The target was a UPF0547 domain-containing protein from an Actinomycetota bacterium.

Target sequence: MSSELERAEAELVAGKNGKALRLAWNVVLDALRRKDVEVLRRAADLSTQIAEASSGKDREGAEQLARYAIASIDDIENGTTQPSFWQKVLGKSAIPTKKCPDCAETIKREAQVCRFCGYRYTPSE

Starting binder sequence: SRKEALKEALEIIEKLEKSGFPYAAYLAIALLYKYDITKDELIKALGAKDEEEFDDMIWDGKDETLKELIKFVKKLINQ

Predicted starting complex, target first:
């Protein structure tokens, strides 16, 4: 537990951001199995630091890991529902939706007509 | 029921596989842990010889890893 997190921190200090991220993911998975909120919180902080030091795929992955660790803490402490949990972890990409341009209600991305106000999408959009 | 919970998990994992998210295998493994599937069961399901190979398979993020997890969950549902 502390050894793996310390290794991840050392790899980040060494500028090996991808390696640090891999270790951080493994720390989070292990902490999740044990429901160890303290380790999850520390891993979230580490993941934020990795994201700040990274770009591209590594930054995206680190940001996702931080969101996942925070959402997992909330789930352990408060018992969130699965759709809300995955919305927090993946943002809005886990269940594809869009906002109606006329009324701002959330509708399915595949919808051609807003069921709330009747706005019709065109195929070119 | 456990079967209904596994069907819900399968739907999420299938969406993760289609999303192209490069760390999707990690999310799928984490989800399966919430349904009380053990690491040992997942190591066996992926055909990994040990924990190190299992970690490599998840990190590589290959489509094959997610496809194998999907097969495993479908097998559990059909038991």
């Amino acid at each position: 537990m502390s050894s793996e997190l310390e290794r991840a921190e050392a790899e980040l200090v060494a500028g090996k951001n991808g390696k640090a991220l891999r270790l951080a993911w493994n720390v989070v998975l292990d902490a999740l199995r044990r429901k160890d909120v303290e380790v999850l919180r520390r891993a979230a902080d580490l993941s934020t630091q990795i994201a700040e030091a990274s770009s591209g795929k590594d930054r995206e992955g680190a940001e996702q890991l931080a969101r996942y660790a925070i959402a997992s803490i909330d789930d352990i402490e408060n018992g969130t529902t699965q759709p809300s949990f995955w919305q927090k972890v993946l943002g809005k990409s886990a269940i594809p939706t869009k906002k109606c341009p006329d009324c701002a209600e959330t509708i399915k991305r595949e919808a051609q007509v807003c069921r709330f106000c009747g706005y019709r999408y065109t195929p070119s959009e | 029921s456990r079967k209904e919970a596994l069907k819900e998990a399968l739907e999420i994992i299938e969406k993760l596989e289609k999303s192209g998210f490069p760390y999707a295998a990690y999310l799928a493994i984490a989800l399966l842990y919430k349904y009380d599937i053990t690491k040992d069961e997942l190591i066996k399901a992926l055909g990994a010889k040990d924990e190190e190979e299992f970690d490599d398979m998840i990190w590589d993020g290959k489509d094959e890893t997610l496809k194998e997890l999907i097969k495993f969950v479908k097998k559990l549902i059909n038991q």

All structures here are computed models, and the binding outcomes are predictions drawn from them, not measurements.

## Mutant 1

The starting binder, the first template, received Tyr23 to Met and Leu27 to Phe. Tyr23 lay against the target's Leu21, Trp25 and Gly61, and Leu27 against its Trp25, Tyr68, Trp86 and Val89. The predicted interaction suffered. No reliable pose emerged, but both mutations reshaped side chains in a largely aromatic patch, where fit probably matters.

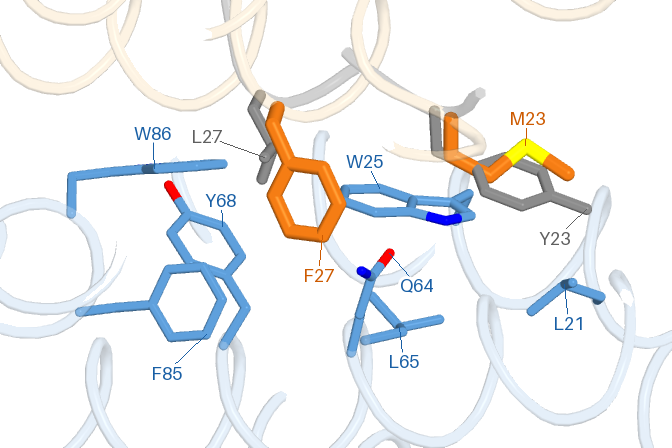
Tyr23 to Met and Leu27 to Phe near target Trp25, Tyr68 and Trp86, with old side chains gray, new ones orange and target residues blue. Here and below, any dashes link polar atoms that lie close in one sampled model; a bond that most other predictions lack is treated as absent in the text.

## Mutant 2

Next came Tyr26 to Ile and Lys34 to Asp. Tyr26 rested on the target's Trp25 and Leu29, while Lys34 formed a salt bridge with its Asp75. Predicted engagement waned. The binder shifted, bringing both new residues to target Phe85 and pulling binder Tyr23 and Leu27 off target Trp25. Reversing the charge that paired with Asp75 may have helped dislodge it.

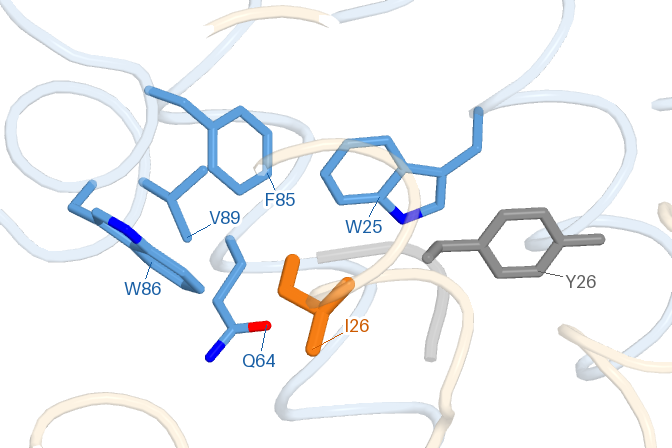
Tyr26 to Ile near target Trp25, Phe85 and Trp86, with the old binder overlaid on the new pose.

## Mutant 3

This mutant combined Leu16 to Trp with Tyr26 to Phe. Leu16 touched the target's Leu90, and Tyr26 its Trp25 and Leu29. The binder was predicted to bind worse. Its placement was uncertain, so either the bulky tryptophan or the missing tyrosine hydroxyl could have been responsible.

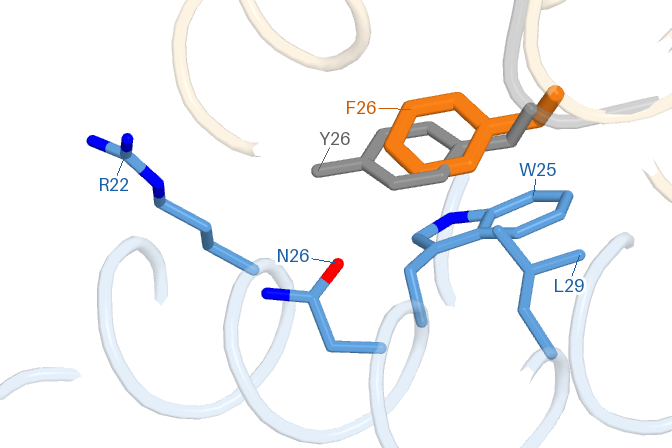
Tyr26 to Phe beside target Trp25, Asn26 and Leu29.

## Mutant 4

Tyr26 to Arg was paired with Ala30 to Thr, replacing the ring on target Trp25 and Leu29 and the methyl group on target Tyr68. The modelled interaction was badly undermined. With no dependable pose, one can only infer that a charge and a branched polar group suited this hydrophobic surface poorly.

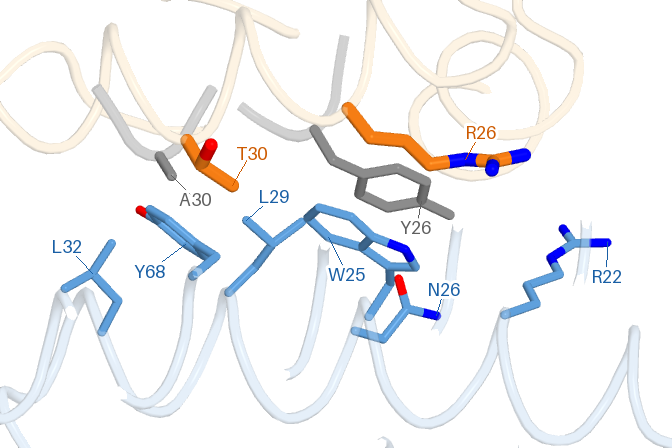
Tyr26 to Arg and Ala30 to Thr near target Trp25, Leu29 and Tyr68.

## Mutant 5

The mutations were Tyr33 to Arg and Trp59 to Tyr. Each original ring leaned on a target arginine, Tyr33 on Arg33 and Trp59 on Arg22. The predicted interaction suffered greatly, and the binder found no clear pose. Aromatic rings make good partners for arginine, so shrinking one and turning the other into a like charge may both have hurt.

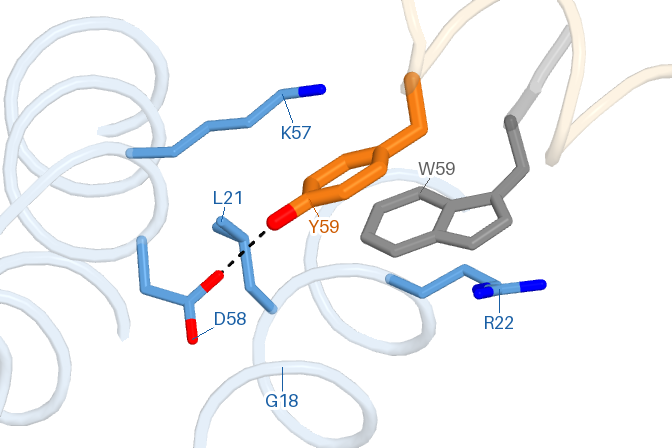
Trp59 to Tyr near target Leu21 and Arg22.

## Mutant 6

Leu16 to Asp accompanied Tyr26 to Phe, altering the contacts with target Leu90 and with target Trp25 and Leu29, respectively. Computed engagement weakened, and the pose was unresolved. Aspartate is a poor partner for leucine, but mutant 3 shared Phe26, so that mutation might account for both results.

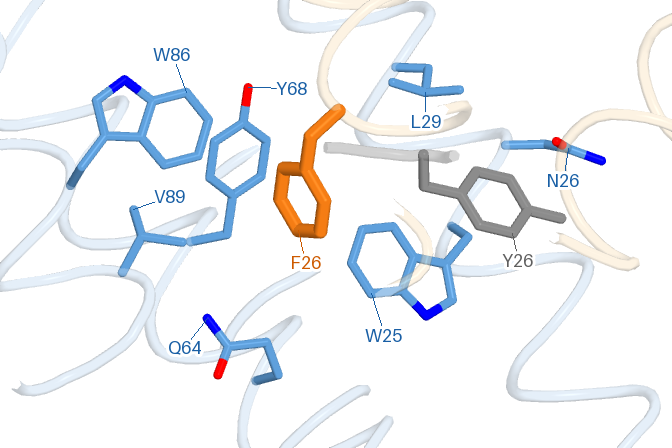
Tyr26 to Phe near target Trp25 and Leu29, with the mutant overlaid on the template's pose.

## Mutant 7

Two neighbors changed together, Asp55 to Glu and Asp56 to Tyr. Asp55 only grazed the target's Arg22 and Asn26, whereas Asp56 made a salt bridge with Arg22. The mutant was expected to bind much worse. No trustworthy pose was found, but removing the bridging charge seemed a likelier cause than lengthening the adjacent acid.

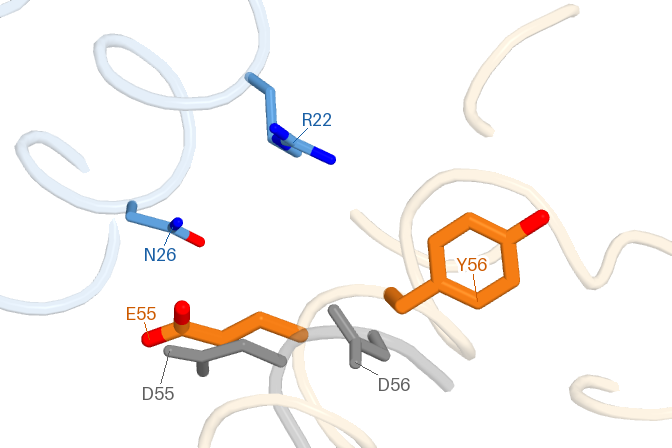
Asp55 to Glu and Asp56 to Tyr beside target Arg22 and Asn26.

## Mutant 8

This mutant carried Pro22 to Leu and Lys39 to Val. Pro22, in a loop, had no consistent target contact, and Lys39 brushed the target's Arg33. The predicted interaction was greatly strengthened, and this became the template.

In a shifted pose, Val39 packed against target Arg33 and binder Lys15 reached target Leu90, while Leu22 made no lasting contact. Removing a positive charge near an arginine may have eased repulsion, and replacing proline may have freed the loop.

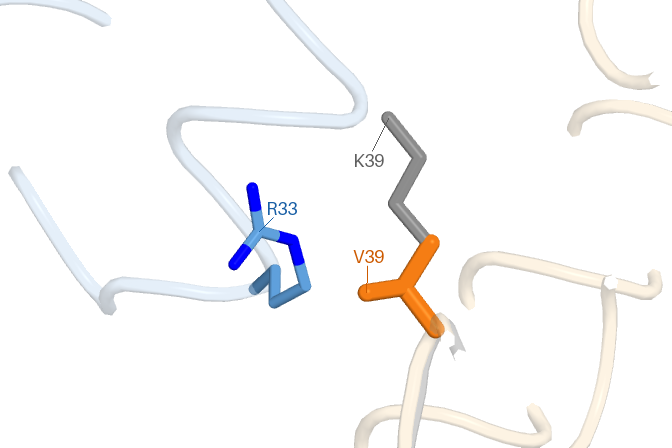
Lys39 to Val beside target Arg33, with the old binder overlaid on the new pose.

## Mutant 9

The new template received Leu31 to Ile and Asp60 to Glu. Leu31 sat against the target's Trp86, and Asp60 hardly reached its Arg22. The modelled interaction suffered severely. Ile31 still touched Trp86 and Glu60 gained a salt bridge with Arg22, but the pose moved and binder Leu27 left target Phe85. These contacts did not readily explain so large a drop.

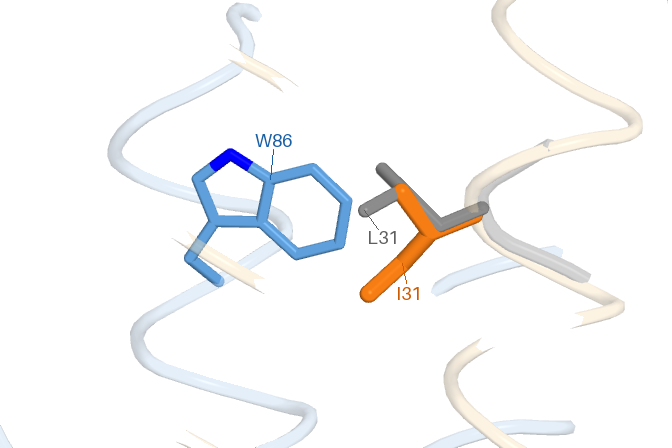
Leu31 to Ile beside target Trp86, with the old binder overlaid on the new pose.

## Mutant 10

Phe21 to Val and Ala30 to Gly both trimmed side chains. Phe21 contacted the target's Gln64 and Val89, while Ala30 now only skimmed its Leu29, Leu32 and Tyr68. Predicted engagement intensified, and both mutations were carried forward.

Val21 kept the Val89 contact, and Gly30 stayed marginal. As the binder resettled, its Lys15 hydrogen-bonded to the backbone of target Ser93, and its Leu22 and Tyr23 met target Lys57 and Leu21, respectively. Less bulk perhaps allowed a better seating.

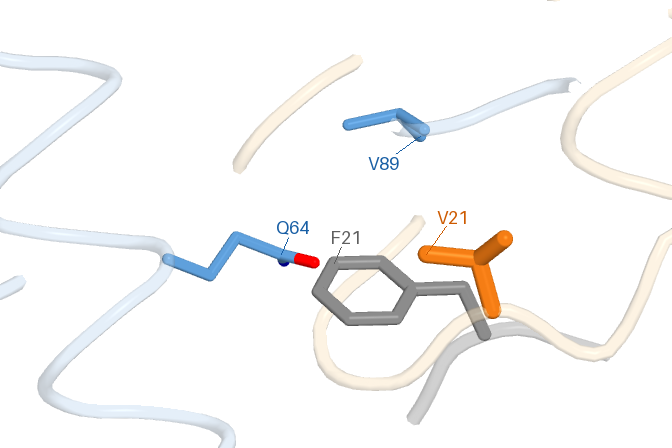
Phe21 to Val near target Gln64 and Val89, with the old binder overlaid on the new pose.

## Mutant 11

Glu8 to Met came with Leu31 to Glu. Glu8 made glancing contact with the target's Arg109, and Leu31 lay on its Trp86. The mutant was predicted to bind better and took over as the template.

Met8 only brushed target Thr81 and Lys108. Glu31 kept the Trp86 contact and hydrogen-bonded to target Tyr68 through both side chain and backbone, although it sat near the like-charged target Asp75. Binder Lys34 also gained a hydrogen bond to target Ser72. Glutamate's ability to pack with its stem and bond with its tip plausibly helped, though Met8 may have contributed.

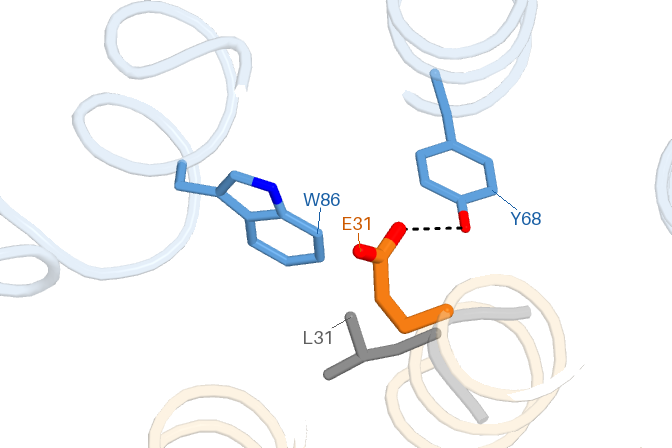
Leu31 to Glu beside target Tyr68 and Trp86.

## Mutant 12

The mutations Tyr23 to Leu and Tyr26 to Met replaced two rings on target Trp25. Tyr23 also touched the target's Leu21 and Gly61, and Tyr26 its Leu29. The computed interaction was sharply undermined. The pose shifted, and both replacements retained only Trp25, suggesting that hydrophobicity alone could not stand in for the tyrosines' shape.

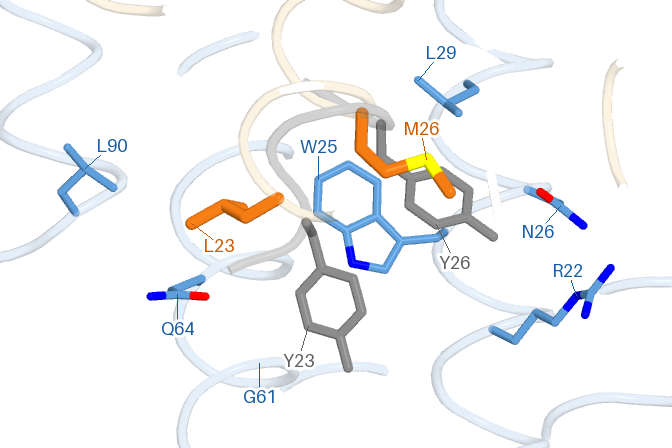
Tyr23 to Leu and Tyr26 to Met around target Trp25, Leu29 and Gly61.

## Mutant 13

This mutant had Leu27 to Phe and Gly30 to Met. Leu27 nestled among the target's Trp25, Tyr68, Phe85 and Trp86, while Gly30 scarcely touched its Leu29, Leu32 and Tyr68. The predicted interaction suffered heavily.

Phe27 kept the same partners, and Met30 packed against target Trp25, Val28, Leu29, Leu32 and Tyr68. However, binder Lys15 and Leu22 lost their hydrogen bonds to target Ala94 and Gln64. Extra bulk in the center may have pried the edges loose.

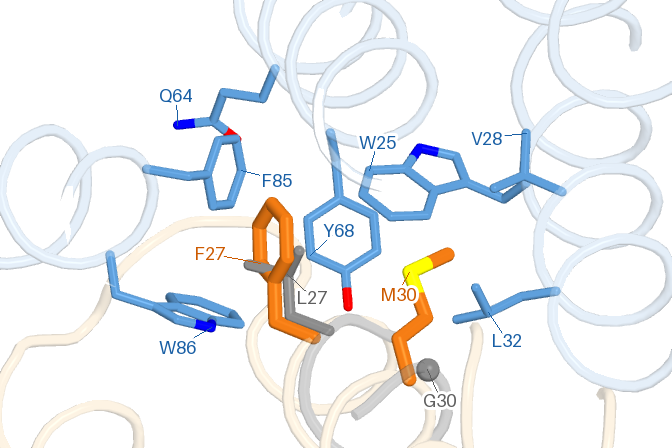
Leu27 to Phe and Gly30 to Met among target Trp25, Leu32, Tyr68 and Trp86.

## Mutant 14

Tyr23 to Thr was combined with Asp56 to Tyr. Tyr23 covered target Leu21, Trp25 and Gly61, and Asp56 paired with target Arg22. Modelled engagement waned steeply. Thr23 touched Trp25 and hydrogen-bonded to target Gln64 but missed Leu21 and Gly61, and Tyr56 found no stable partner. The new bond apparently could not offset the lost packing and salt bridge.

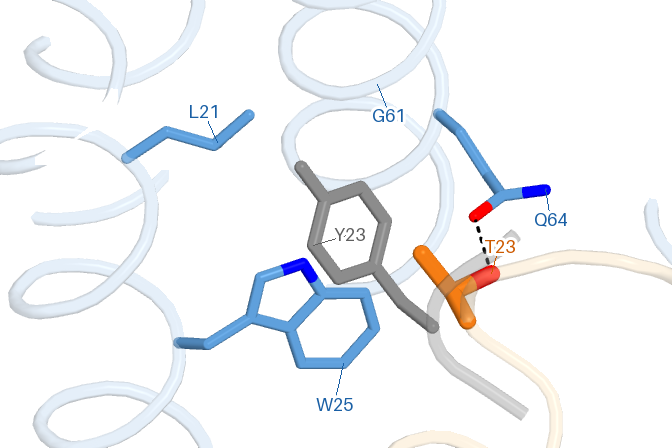
Tyr23 to Thr near target Leu21, Trp25, Gly61 and Gln64.

## Mutant 15

The next pair was Leu22 to Val and Glu31 to Trp. Leu22 now lay on the target's Lys57 and Glu60, its backbone bonded to target Gln64, while Glu31 engaged target Tyr68 and Trp86. The mutant was expected to bind worse.

In a shifted pose, Val22 barely reached Lys57. Trp31 packed on target Gln82, Phe85 and Trp86 but kept only the backbone bond to Tyr68. The added packing seemingly did not repay the contacts surrendered.

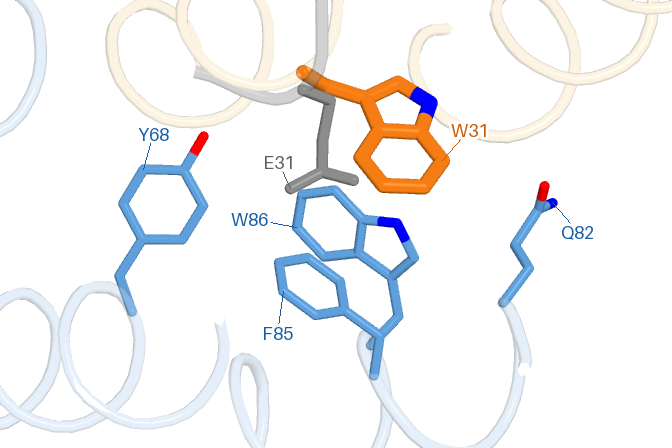
Glu31 to Trp among target Tyr68, Gln82, Phe85 and Trp86.

## Mutant 16

Tyr23 to Leu returned, this time with Tyr33 to Gln. Tyr23 met the target's Leu21, Trp25 and Gly61, and Tyr33 spanned its Leu29, Leu32 and Arg33. The predicted interaction was greatly weakened. No convincing pose formed, perhaps because two broad aromatic contacts disappeared at once.

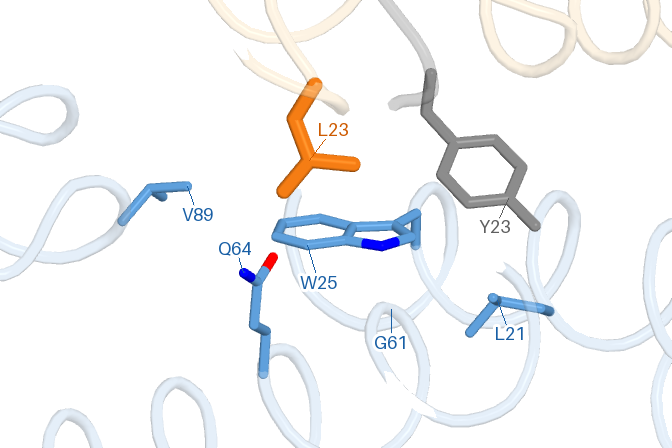
Tyr23 to Leu near target Leu21, Trp25 and Gly61.

## Mutant 17

Here the mutations were Glu31 to Asp and Asp56 to Gln. Glu31 bonded to target Tyr68 and packed on target Trp86, while Asp56 bridged to target Arg22. The computed interaction suffered badly, leaving the pose uncertain. Aspartate may have been too short to do glutamate's job, and neutral glutamine could not form the salt bridge.

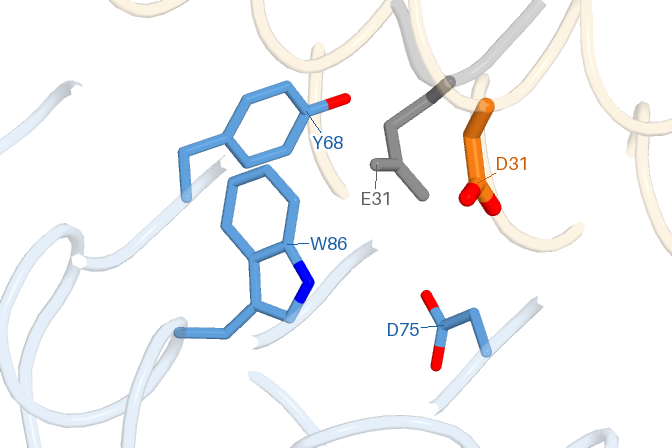
Glu31 to Asp near target Tyr68, Asp75 and Trp86, with the mutant overlaid on the template's pose.

## Mutant 18

Lys15 to Leu was made alongside Tyr23 to Trp. Lys15 hydrogen-bonded to the backbone of target Ser93 and Ala94, and Tyr23 rested on target Leu21, Trp25 and Gly61. Predicted engagement declined.

Leu15 touched target Pro96 but lost those bonds. Trp23 added target Lys57 and Gln64 to its partners, yet the pose moved and binder Val21 left target Val89. The larger ring may have displaced the loop it sat in.

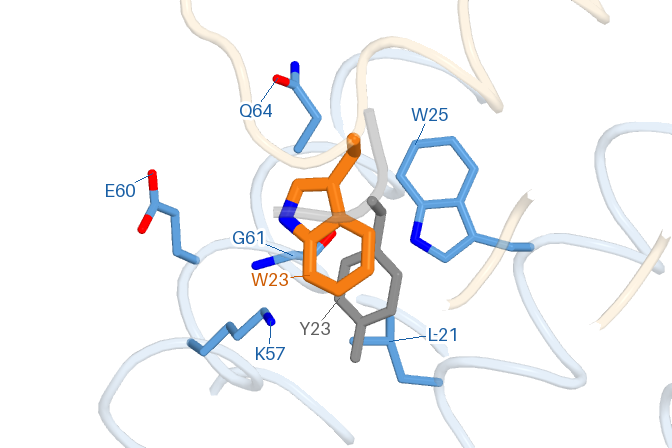
Tyr23 to Trp among target Leu21, Trp25, Lys57, Gly61 and Gln64.

## Mutant 19

This mutant paired Leu16 to Val with Tyr33 to Asn. Leu16 touched the target's Trp86 and Leu90, and Tyr33 its Leu29, Leu32 and Arg33. It was predicted to bind much worse. The binder shifted, and Val16 lost steady contact. Asn33 hydrogen-bonded to Arg33 and the Leu29 backbone but no longer packed on either target leucine. Both replacements were probably too short to preserve the hydrophobic contacts.

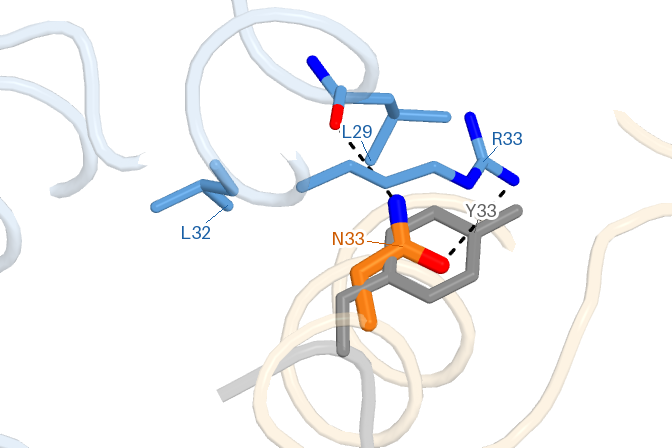
Tyr33 to Asn beside target Leu29, Leu32 and Arg33.

## What the target wants

The best design was mutant 11, with a confidently modelled interface and far better predicted binding than the start. It carried Glu8 to Met, Phe21 to Val, Pro22 to Leu, Ala30 to Gly, Leu31 to Glu and Lys39 to Val.

Final binder sequence: SRKEALKMALEIIEKLEKSGVLYAAYLAIGELYKYDITVDELIKALGAKDEEEFDDMIWDGKDETLKELIKFVKKLINQ

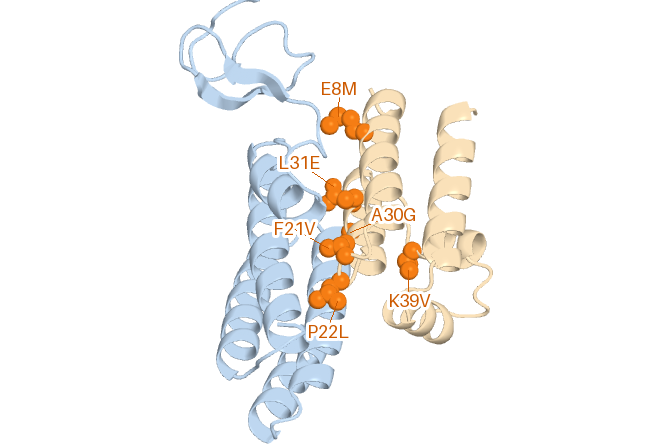
The final complex, with the target pale blue, the binder pale orange and side chains that differ from the start as orange spheres.

Because mutations came in pairs, each position's preference remains an inference. The predictions favored a closely fitted hydrophobic center: binder Tyr23 and Tyr26 on target Trp25, Leu27 among the target's aromatic rings, Leu16 on target Trp86 and Leu90, and Tyr33 across target Leu29, Leu32 and Arg33. They also favored small residues at binder positions 21 and 30, leucine at 22, and uncharged valine at 39.

Around that center, they favored polar groups with the right reach and charge: binder Glu31 for target Tyr68, Lys34 for target Ser72 and Asp75, Asp56 for target Arg22, and Lys15 for the backbone of target Ser93 and Ala94. They argued against replacing those tyrosines, crowding positions 27 and 30, or giving up the salt bridges at 34 and 56, even when a replacement picked up new contacts.